# Nanobody mutations against a Bacteroidales acyltransferase

Target acyltransferase: MVIQKQSLKTAVEGIFIGKDVWIGAQCSILKGAKINNGAVIGAQSLVNKEIPSYAVAFGTPAEVKSYRK

Starting nanobody, numbered sequentially along the chain: EVQLVESGGGLVQAGGSLGLSCSASGLTSPVLYDGWYRQAPGKQREFVARIFFDGITNYADTVKGRFTISRDNAKNTVYLQMNSLKPEDTAVYYCSSLTFDMQEYWGQGTLVTVSS

Here is the predicted structure of the unmutated complex.
């Protein structure tokens, strides 16, 4: 089923990634990103802001599309 | 070509039960979630249930406690068990899949009619 746990490109400071986060391939995660617990980021997304817990987000920039819970 | 095919629709009396299946073929990317949606005549399509790749489920408030979504990964098939059916559940039921590549696929729908 899911074959991509995470593929992460990060800037060093100013990034928070919580527990149980799933990040699609070829994402860019920029300074200021905060990806909260249980969130899923779709492939080829750019994350530059806070993604709420259990959100599904994707795009450039990533926007919340739905919630898992 | 990706195909989602629903089956199991039909006529059932109020209070009864019905199981729907959705078989997927041709998928080339992992599925993020599968879902069931329904559309009654003259109304907008509405969300019914969703199951994520890791088993987390969501339900519309109108079906909680009565409907159960499940998946058989070996068969690439998603199920919707519908219990305690009401006339208000009458609709065309569609299955849908969203992949991790953000591609969305829909079936053609299966009609469920609940009579009083």
């Amino acid at each position: 089923m899911v074959i991509q746990k995470q593929s992460l490109k990060t800037a060093v400071e100013g990034i928070f990634i919580g527990k149980d986060v799933w990040i699609g391939a070829q994402c860019s995660i920029l300074k200021g990103a905060k990806i909260n617990n249980g969130a899923v980021i779709g492939a080829q997304s750019l994350v530059n802001k806070e993604i709420p817990s259990y959100a599904v987000a994707f795009g450039t920039p990533a926007e919340v599309k739905s919630y898992r819970k | 070509e990706v195909q989602l095919v629903e089956s199991g629709g039909g006529l059932v009396q109020a209070g009864g039960s019905l199981g729907l299946s959705c078989s997927a073929s041709g998928l080339t990317s992992p599925v993020l979630y599968d879902g069931w949606y329904r559309q009654a005549p003259g109304k907008q399509r509405e969300f019914v249930a969703r199951i994520f790749f890791d088993g987390i489920t969501n339900y519309a408030d109108t079906v909680k406690g009565r409907f159960t979504i499940s998946r058989d990964n070996a068969k690439n098939t998603v199920y919707l068990q519908m219990n305690s059916l009401k006339p208000e559940d009458t609709a065309v039921y569609y299955c849908s899949s969203l992949t991790f590549d953000m591609q969305e696929y829909w079936g053609q729908g299966t009609l469920v009619t609940v009579s009083s």

All structures and outcomes here are computed rather than measured, and each change in binding reflects how a structure prediction model rates that variant's interface.

## N to R at position 58

The first candidate changes N to R at position 58, in the nanobody's CDR2. The starting design has no reliable pose on the target, so N58 has no contacts to describe. Predicted binding is reduced, and the starting design remains the parent sequence. The variant has no reliable pose either, so contacts cannot explain the drop.

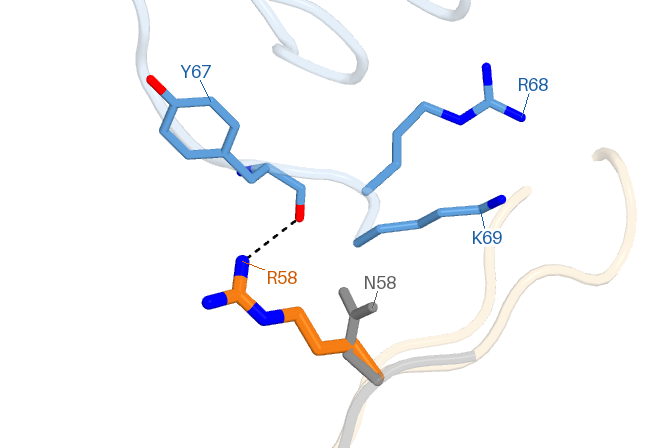
N to R at position 58 near target Y67, R68 and K69, with the old side chain in gray, the new one in orange and target residues in blue. Each close-up shows one of several predicted models, with close polar atoms joined by dashes; the discussion ignores those that don't recur across predictions.

## M to W at position 102

Next is M to W at position 102, in CDR3, where the methionine likewise has no assignable contacts. This candidate is predicted to bind better and becomes the parent sequence.

The nanobody now settles into a pose, with W102 lying against target V56, F58 and K65. The broad, rigid indole probably anchors the loop by covering the two hydrophobic side chains and the aliphatic stem of the lysine.

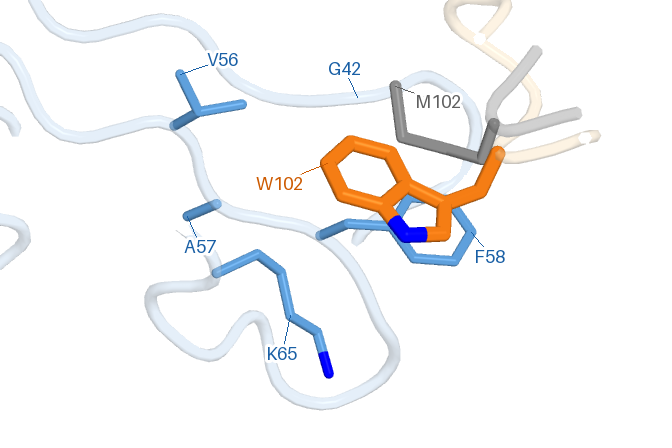
M to W at position 102, with target G42, V56, A57, F58 and K65.

## F to Y at position 52

In CDR2, F52 rests against target V56 and R68. With F to Y at position 52, predicted binding is essentially unchanged, and the parent sequence keeps F.

Y52 holds on to R68 but loses V56, while the binder's I56 picks up target Y54, R68 and K69. The added hydroxyl seems to be accommodated by a rearrangement whose gains and losses roughly cancel.

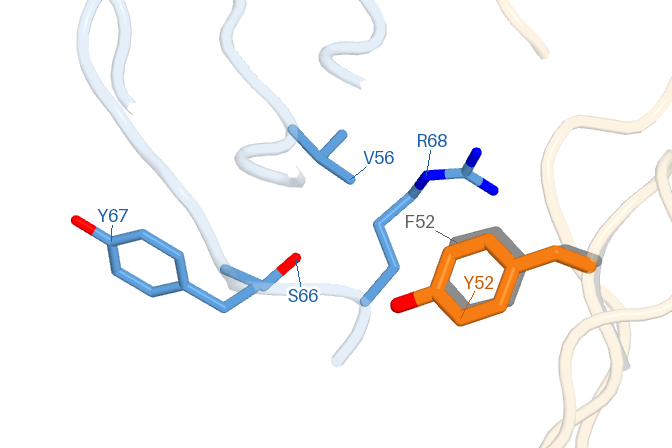
F to Y at position 52, with target V56, S66, Y67 and R68.

## F to Y at position 100

F100 in CDR3 contacts target I3 and V40, and its backbone hydrogen-bonds to the backbone of target A43. The mutation is F to Y at position 100. Computed binding goes down sharply, so F stays.

The model can no longer place the nanobody with confidence. This ring likely occupies a snug, nonpolar site, where a hydroxyl would clash or be buried without a partner. Shifting the ring could also disturb the backbone hydrogen bond.

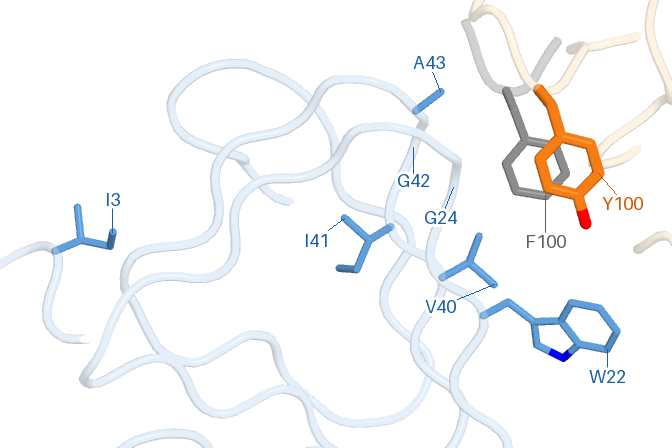
F to Y at position 100, with target I3, W22, G24, V40, I41, G42 and A43.

## F to W at position 52

This candidate tries F to W at position 52, replacing the ring that touches target V56 and R68. It is predicted to bind much worse and is dropped.

No dependable pose remains. Since tyrosine is tolerated here, the trouble may be the width of the fused indole in a space suited to a single ring.

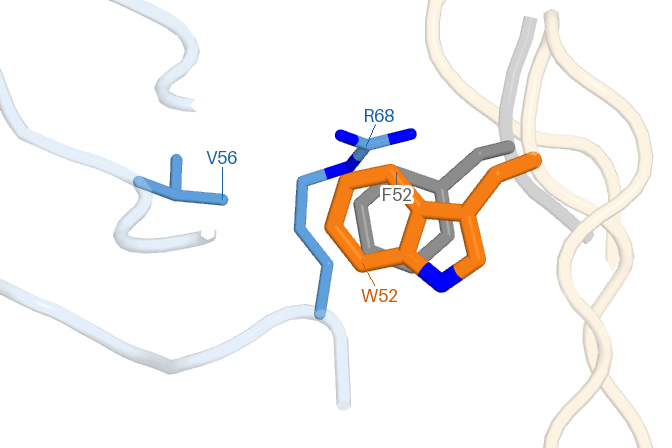
F to W at position 52, with target V56 and R68.

## D to G at position 54

D54 in CDR2 forms a salt bridge with target R68. Changing D to G at position 54 is predicted to be very harmful, and the parent sequence keeps D.

The variant has no well-defined pose. Glycine removes the carboxylate and makes the loop more flexible, and this candidate alone cannot separate the two effects.

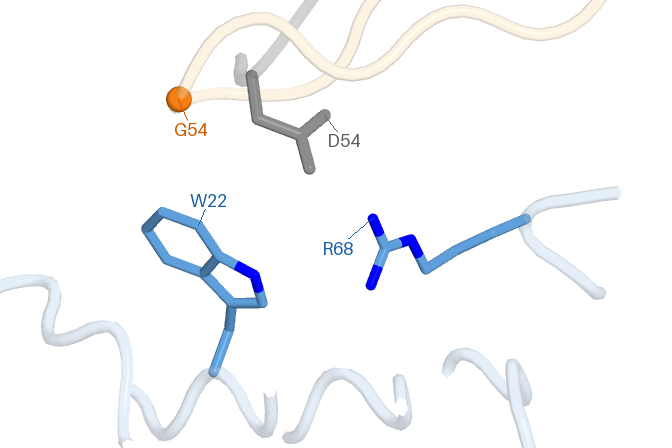
D to G at position 54, with target W22 and R68.

## D to W at position 54

With D to W at position 54, a large aromatic group replaces the charge paired with target R68. Predicted binding is far weaker, and the mutation is not kept.

Again the pose is uncertain. An indole can in principle stack against arginine, but here that apparently does not replace the salt bridge.

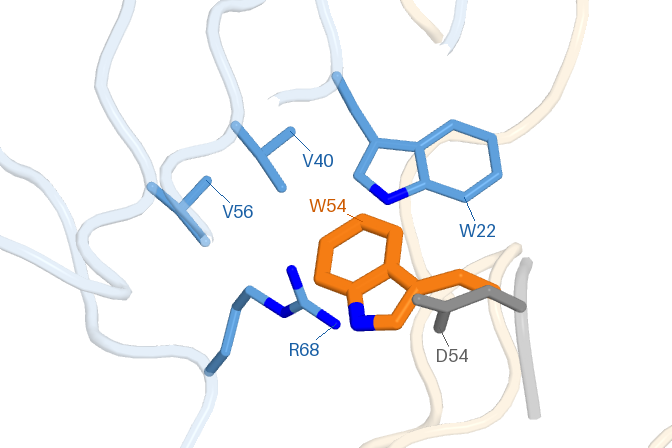
D to W at position 54, with target W22, V40, V56 and R68.

## D to F at position 54

D to F at position 54 swaps the same partner of target R68 for a smaller, purely nonpolar ring. Predicted binding is greatly reduced, so D54 stays.

The model finds no convincing placement. With a smaller ring faring as poorly as the indole, the missing charge looks like the common cause.

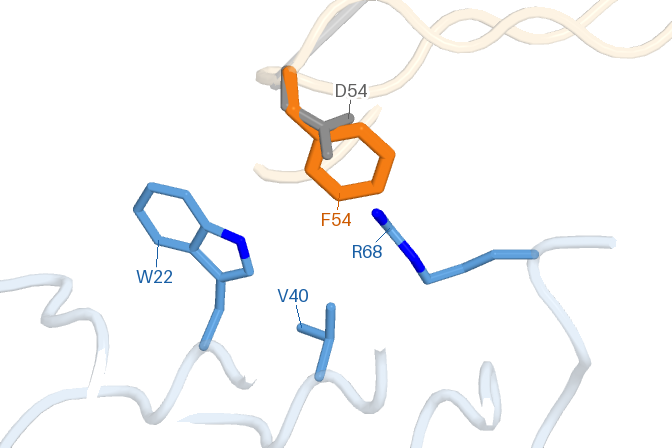
D to F at position 54, with the variant laid onto the earlier design's pose beside target W22, V40 and R68.

## F to N at position 53

F53 in CDR2 sits against target W22 and V40. The candidate carrying F to N at position 53 is predicted to bind far worse, and the parent sequence stands.

Its pose is unresolved. A small polar amide is presumably a poor substitute for a phenyl ring on this greasy patch, which adjoins the site used by the binder's F100.

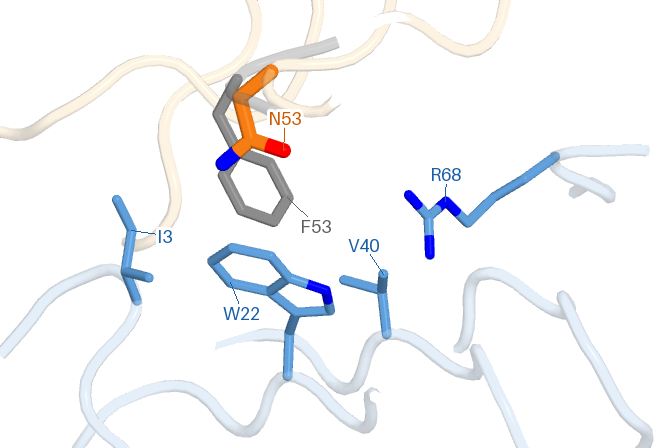
F to N at position 53, with target I3, W22, V40 and R68.

## F to D at position 52

F to D at position 52 puts a negative charge in place of the ring touching target V56 and R68. Computed binding falls steeply, and F is retained.

There is no trustworthy pose. Although the arginine could offer a salt bridge, it already pairs with the binder's D54, and losing the ring's nonpolar surface probably costs more than another acid can return.

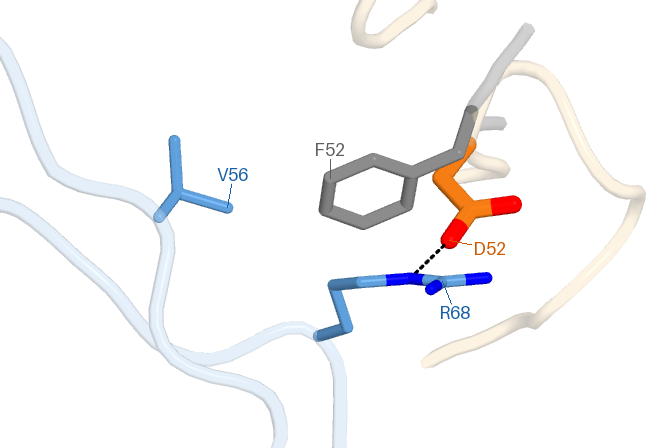
F to D at position 52, with target V56 and R68.

## F to E at position 52

F to E at position 52 offers a carboxylate with longer reach at the same spot beside target V56 and R68. Predicted binding is much weaker, and this candidate is set aside.

The extra length does not restore a pose. Together, the variants suggest that position 52 needs an uncharged ring about the size of F or Y.

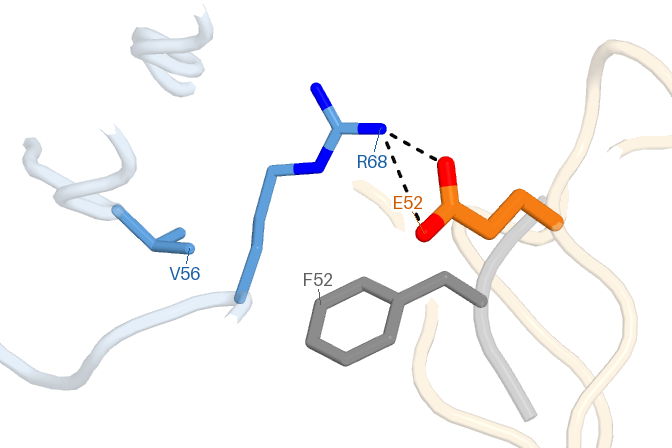
F to E at position 52, with target V56 and R68.

## D to L at position 101

D101 in CDR3 only grazes target A43 and F58. Changing D to L at position 101 is predicted to be harmless but no real help, so the parent sequence keeps D.

L101 reaches target M1, A43 and Q44, and the binder's I56 gains contact with target R68. The acid appears dispensable, but the contacts do not explain why the added packing brings no gain.

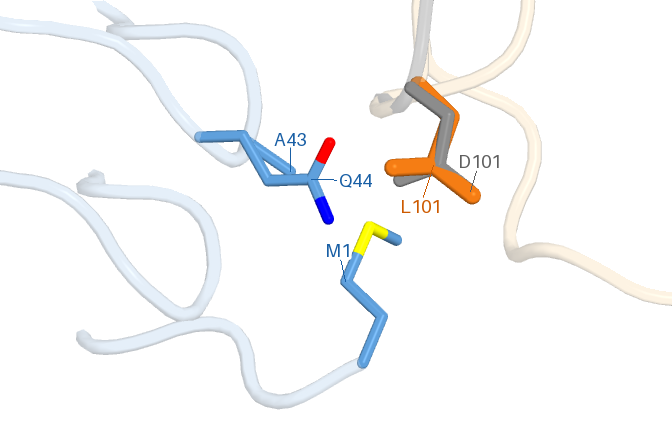
D to L at position 101, with target M1, A43 and Q44.

## N to L at position 58

In the current pose, the binder's N58 hydrogen-bonds to the backbone of target R68. The mutation is N to L at position 58. Predicted binding is improved, and L58 joins W102 in the parent sequence.

The leucine lies along target R68 and K69. Both have long hydrocarbon stems beneath their charged tips, and packing against these plausibly outweighs the lost hydrogen bond. The arginine tried earlier would have brought a like charge to this spot, though it was tested without a settled pose.

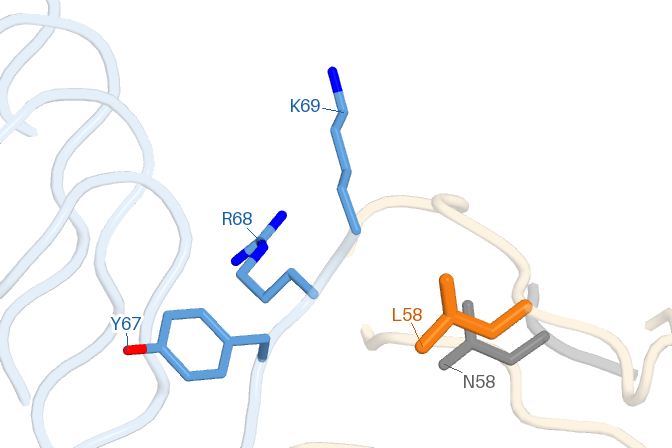
N to L at position 58, with target Y67, R68 and K69.

## D to A at position 54

D to A at position 54 trims the residue that pairs with target R68 to a methyl group. This is predicted to be strongly harmful, and D54 remains.

The pose is lost even with L58 present. Alanine adds neither bulk nor glycine's flexibility, so the missing salt bridge is the simplest explanation for all the results at this position.

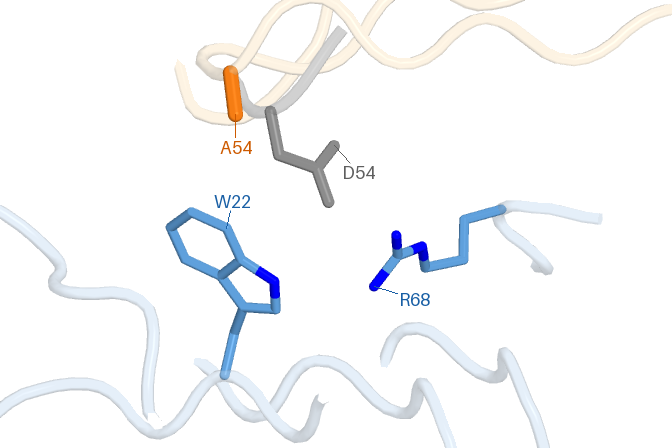
D to A at position 54, with target W22 and R68.

## W to T at position 102

W102 now covers target G42, V56, F58 and K65. After W to T at position 102, computed binding goes down a long way, so the tryptophan stays.

T102 still touches G42 and F58 but falls short of V56 and K65. The binder's L98 gains contact with target F58, while its F53 loses target V40. A small side chain apparently cannot span this patch, and the effect seems to spread to CDR2.

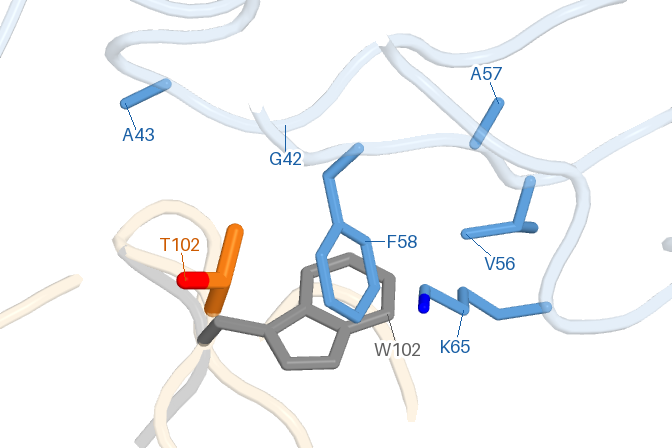
W to T at position 102, with target G42, A43, V56, A57, F58 and K65.

## D to Y at position 101

In the present parent sequence, D101 touches target M1. With D to Y at position 101, predicted binding is stronger, and the mutation is carried forward.

Y101 settles against target A43 and Q44, while the binder's W102 gives up target G42. Leucine reached A43 and Q44 in an earlier parent sequence without benefit, so the gain may come from how a flat ring fits against the alanine and the glutamine amide.

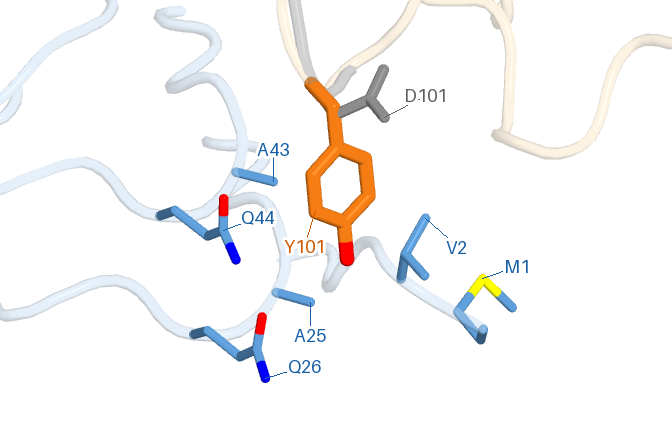
D to Y at position 101, with target M1, V2, A25, Q26, A43 and Q44.

## Y to V at position 101

Y to V at position 101 exchanges the ring on target A43 and Q44 for a short, branched side chain. The candidate is predicted to bind worse, and Y101 is kept.

V101 contacts target M1 instead. The binder's W102 regains target G42, and its I56 loses target R68. This resembles the arrangement with aspartate, supporting the idea that hydrophobicity alone is not enough here.

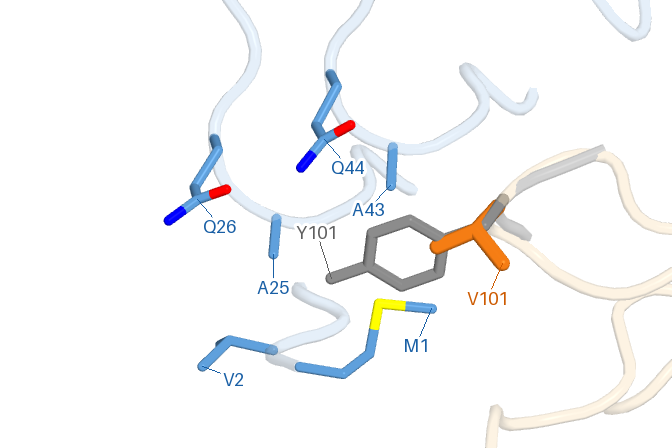
Y to V at position 101, with target M1, V2, A25, Q26, A43 and Q44.

## L to E at position 58

L58 rests along target R68 and K69, and L to E at position 58 brings an opposite charge to that basic pair. Predicted binding is reduced, so the parent sequence keeps L.

E58 forms no salt bridge and merely brushes target Y67. The carboxylate probably stays in the solvent, giving up the leucine's packing for little in return.

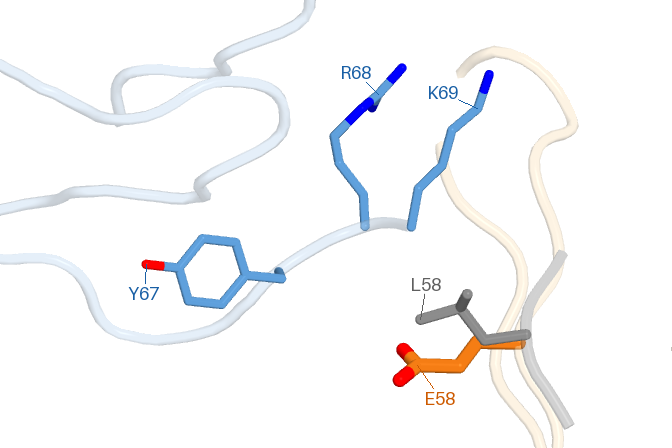
L to E at position 58, with target Y67, R68 and K69.

## What the predictions favor

The best design combines M to W at position 102, N to L at position 58 and D to Y at position 101. It is predicted to bind far better than the start, with moderate confidence in its modelled interface.

Final sequence: EVQLVESGGGLVQAGGSLGLSCSASGLTSPVLYDGWYRQAPGKQREFVARIFFDGITLYADTVKGRFTISRDNAKNTVYLQMNSLKPEDTAVYYCSSLTFYWQEYWGQGTLVTVSS

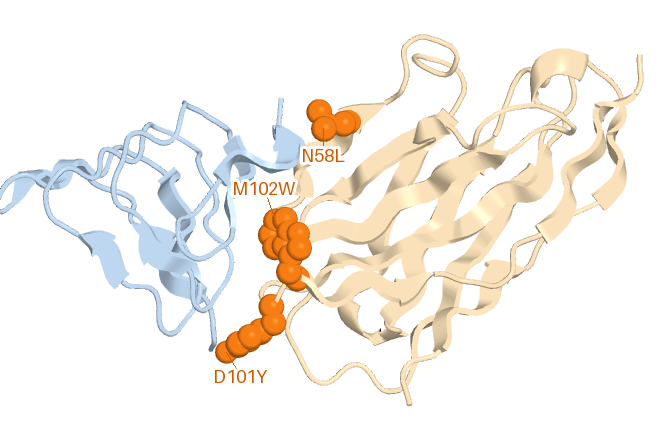
The whole final complex, with the target in pale blue, the binder in pale orange and side chains that differ from the start as orange spheres.

The predictions favor aromatic cover over the target's nonpolar surface. Binder F53 lies on W22 and V40, F100 on I3 and V40 with a backbone hydrogen bond to A43, and W102 on V56, F58 and K65. Tyrosine is the best residue tried at binder position 101, against target A43 and Q44. The binder's L32 in CDR1 also touches target V40 and V56, but was never varied.

Around target R68, the predictions favor one well-placed acid among nonpolar neighbors. Binder D54 supplies the salt bridge, F52 (or Y) provides a single ring, and I56 and L58 pack alongside, with L58 extending to target K69.

They argue against removing the acid at binder position 54, putting an acid or tryptophan at 52, placing a charge at 58, adding a hydroxyl to the ring at 100, or replacing the rings at 53, 101 and 102 with small side chains.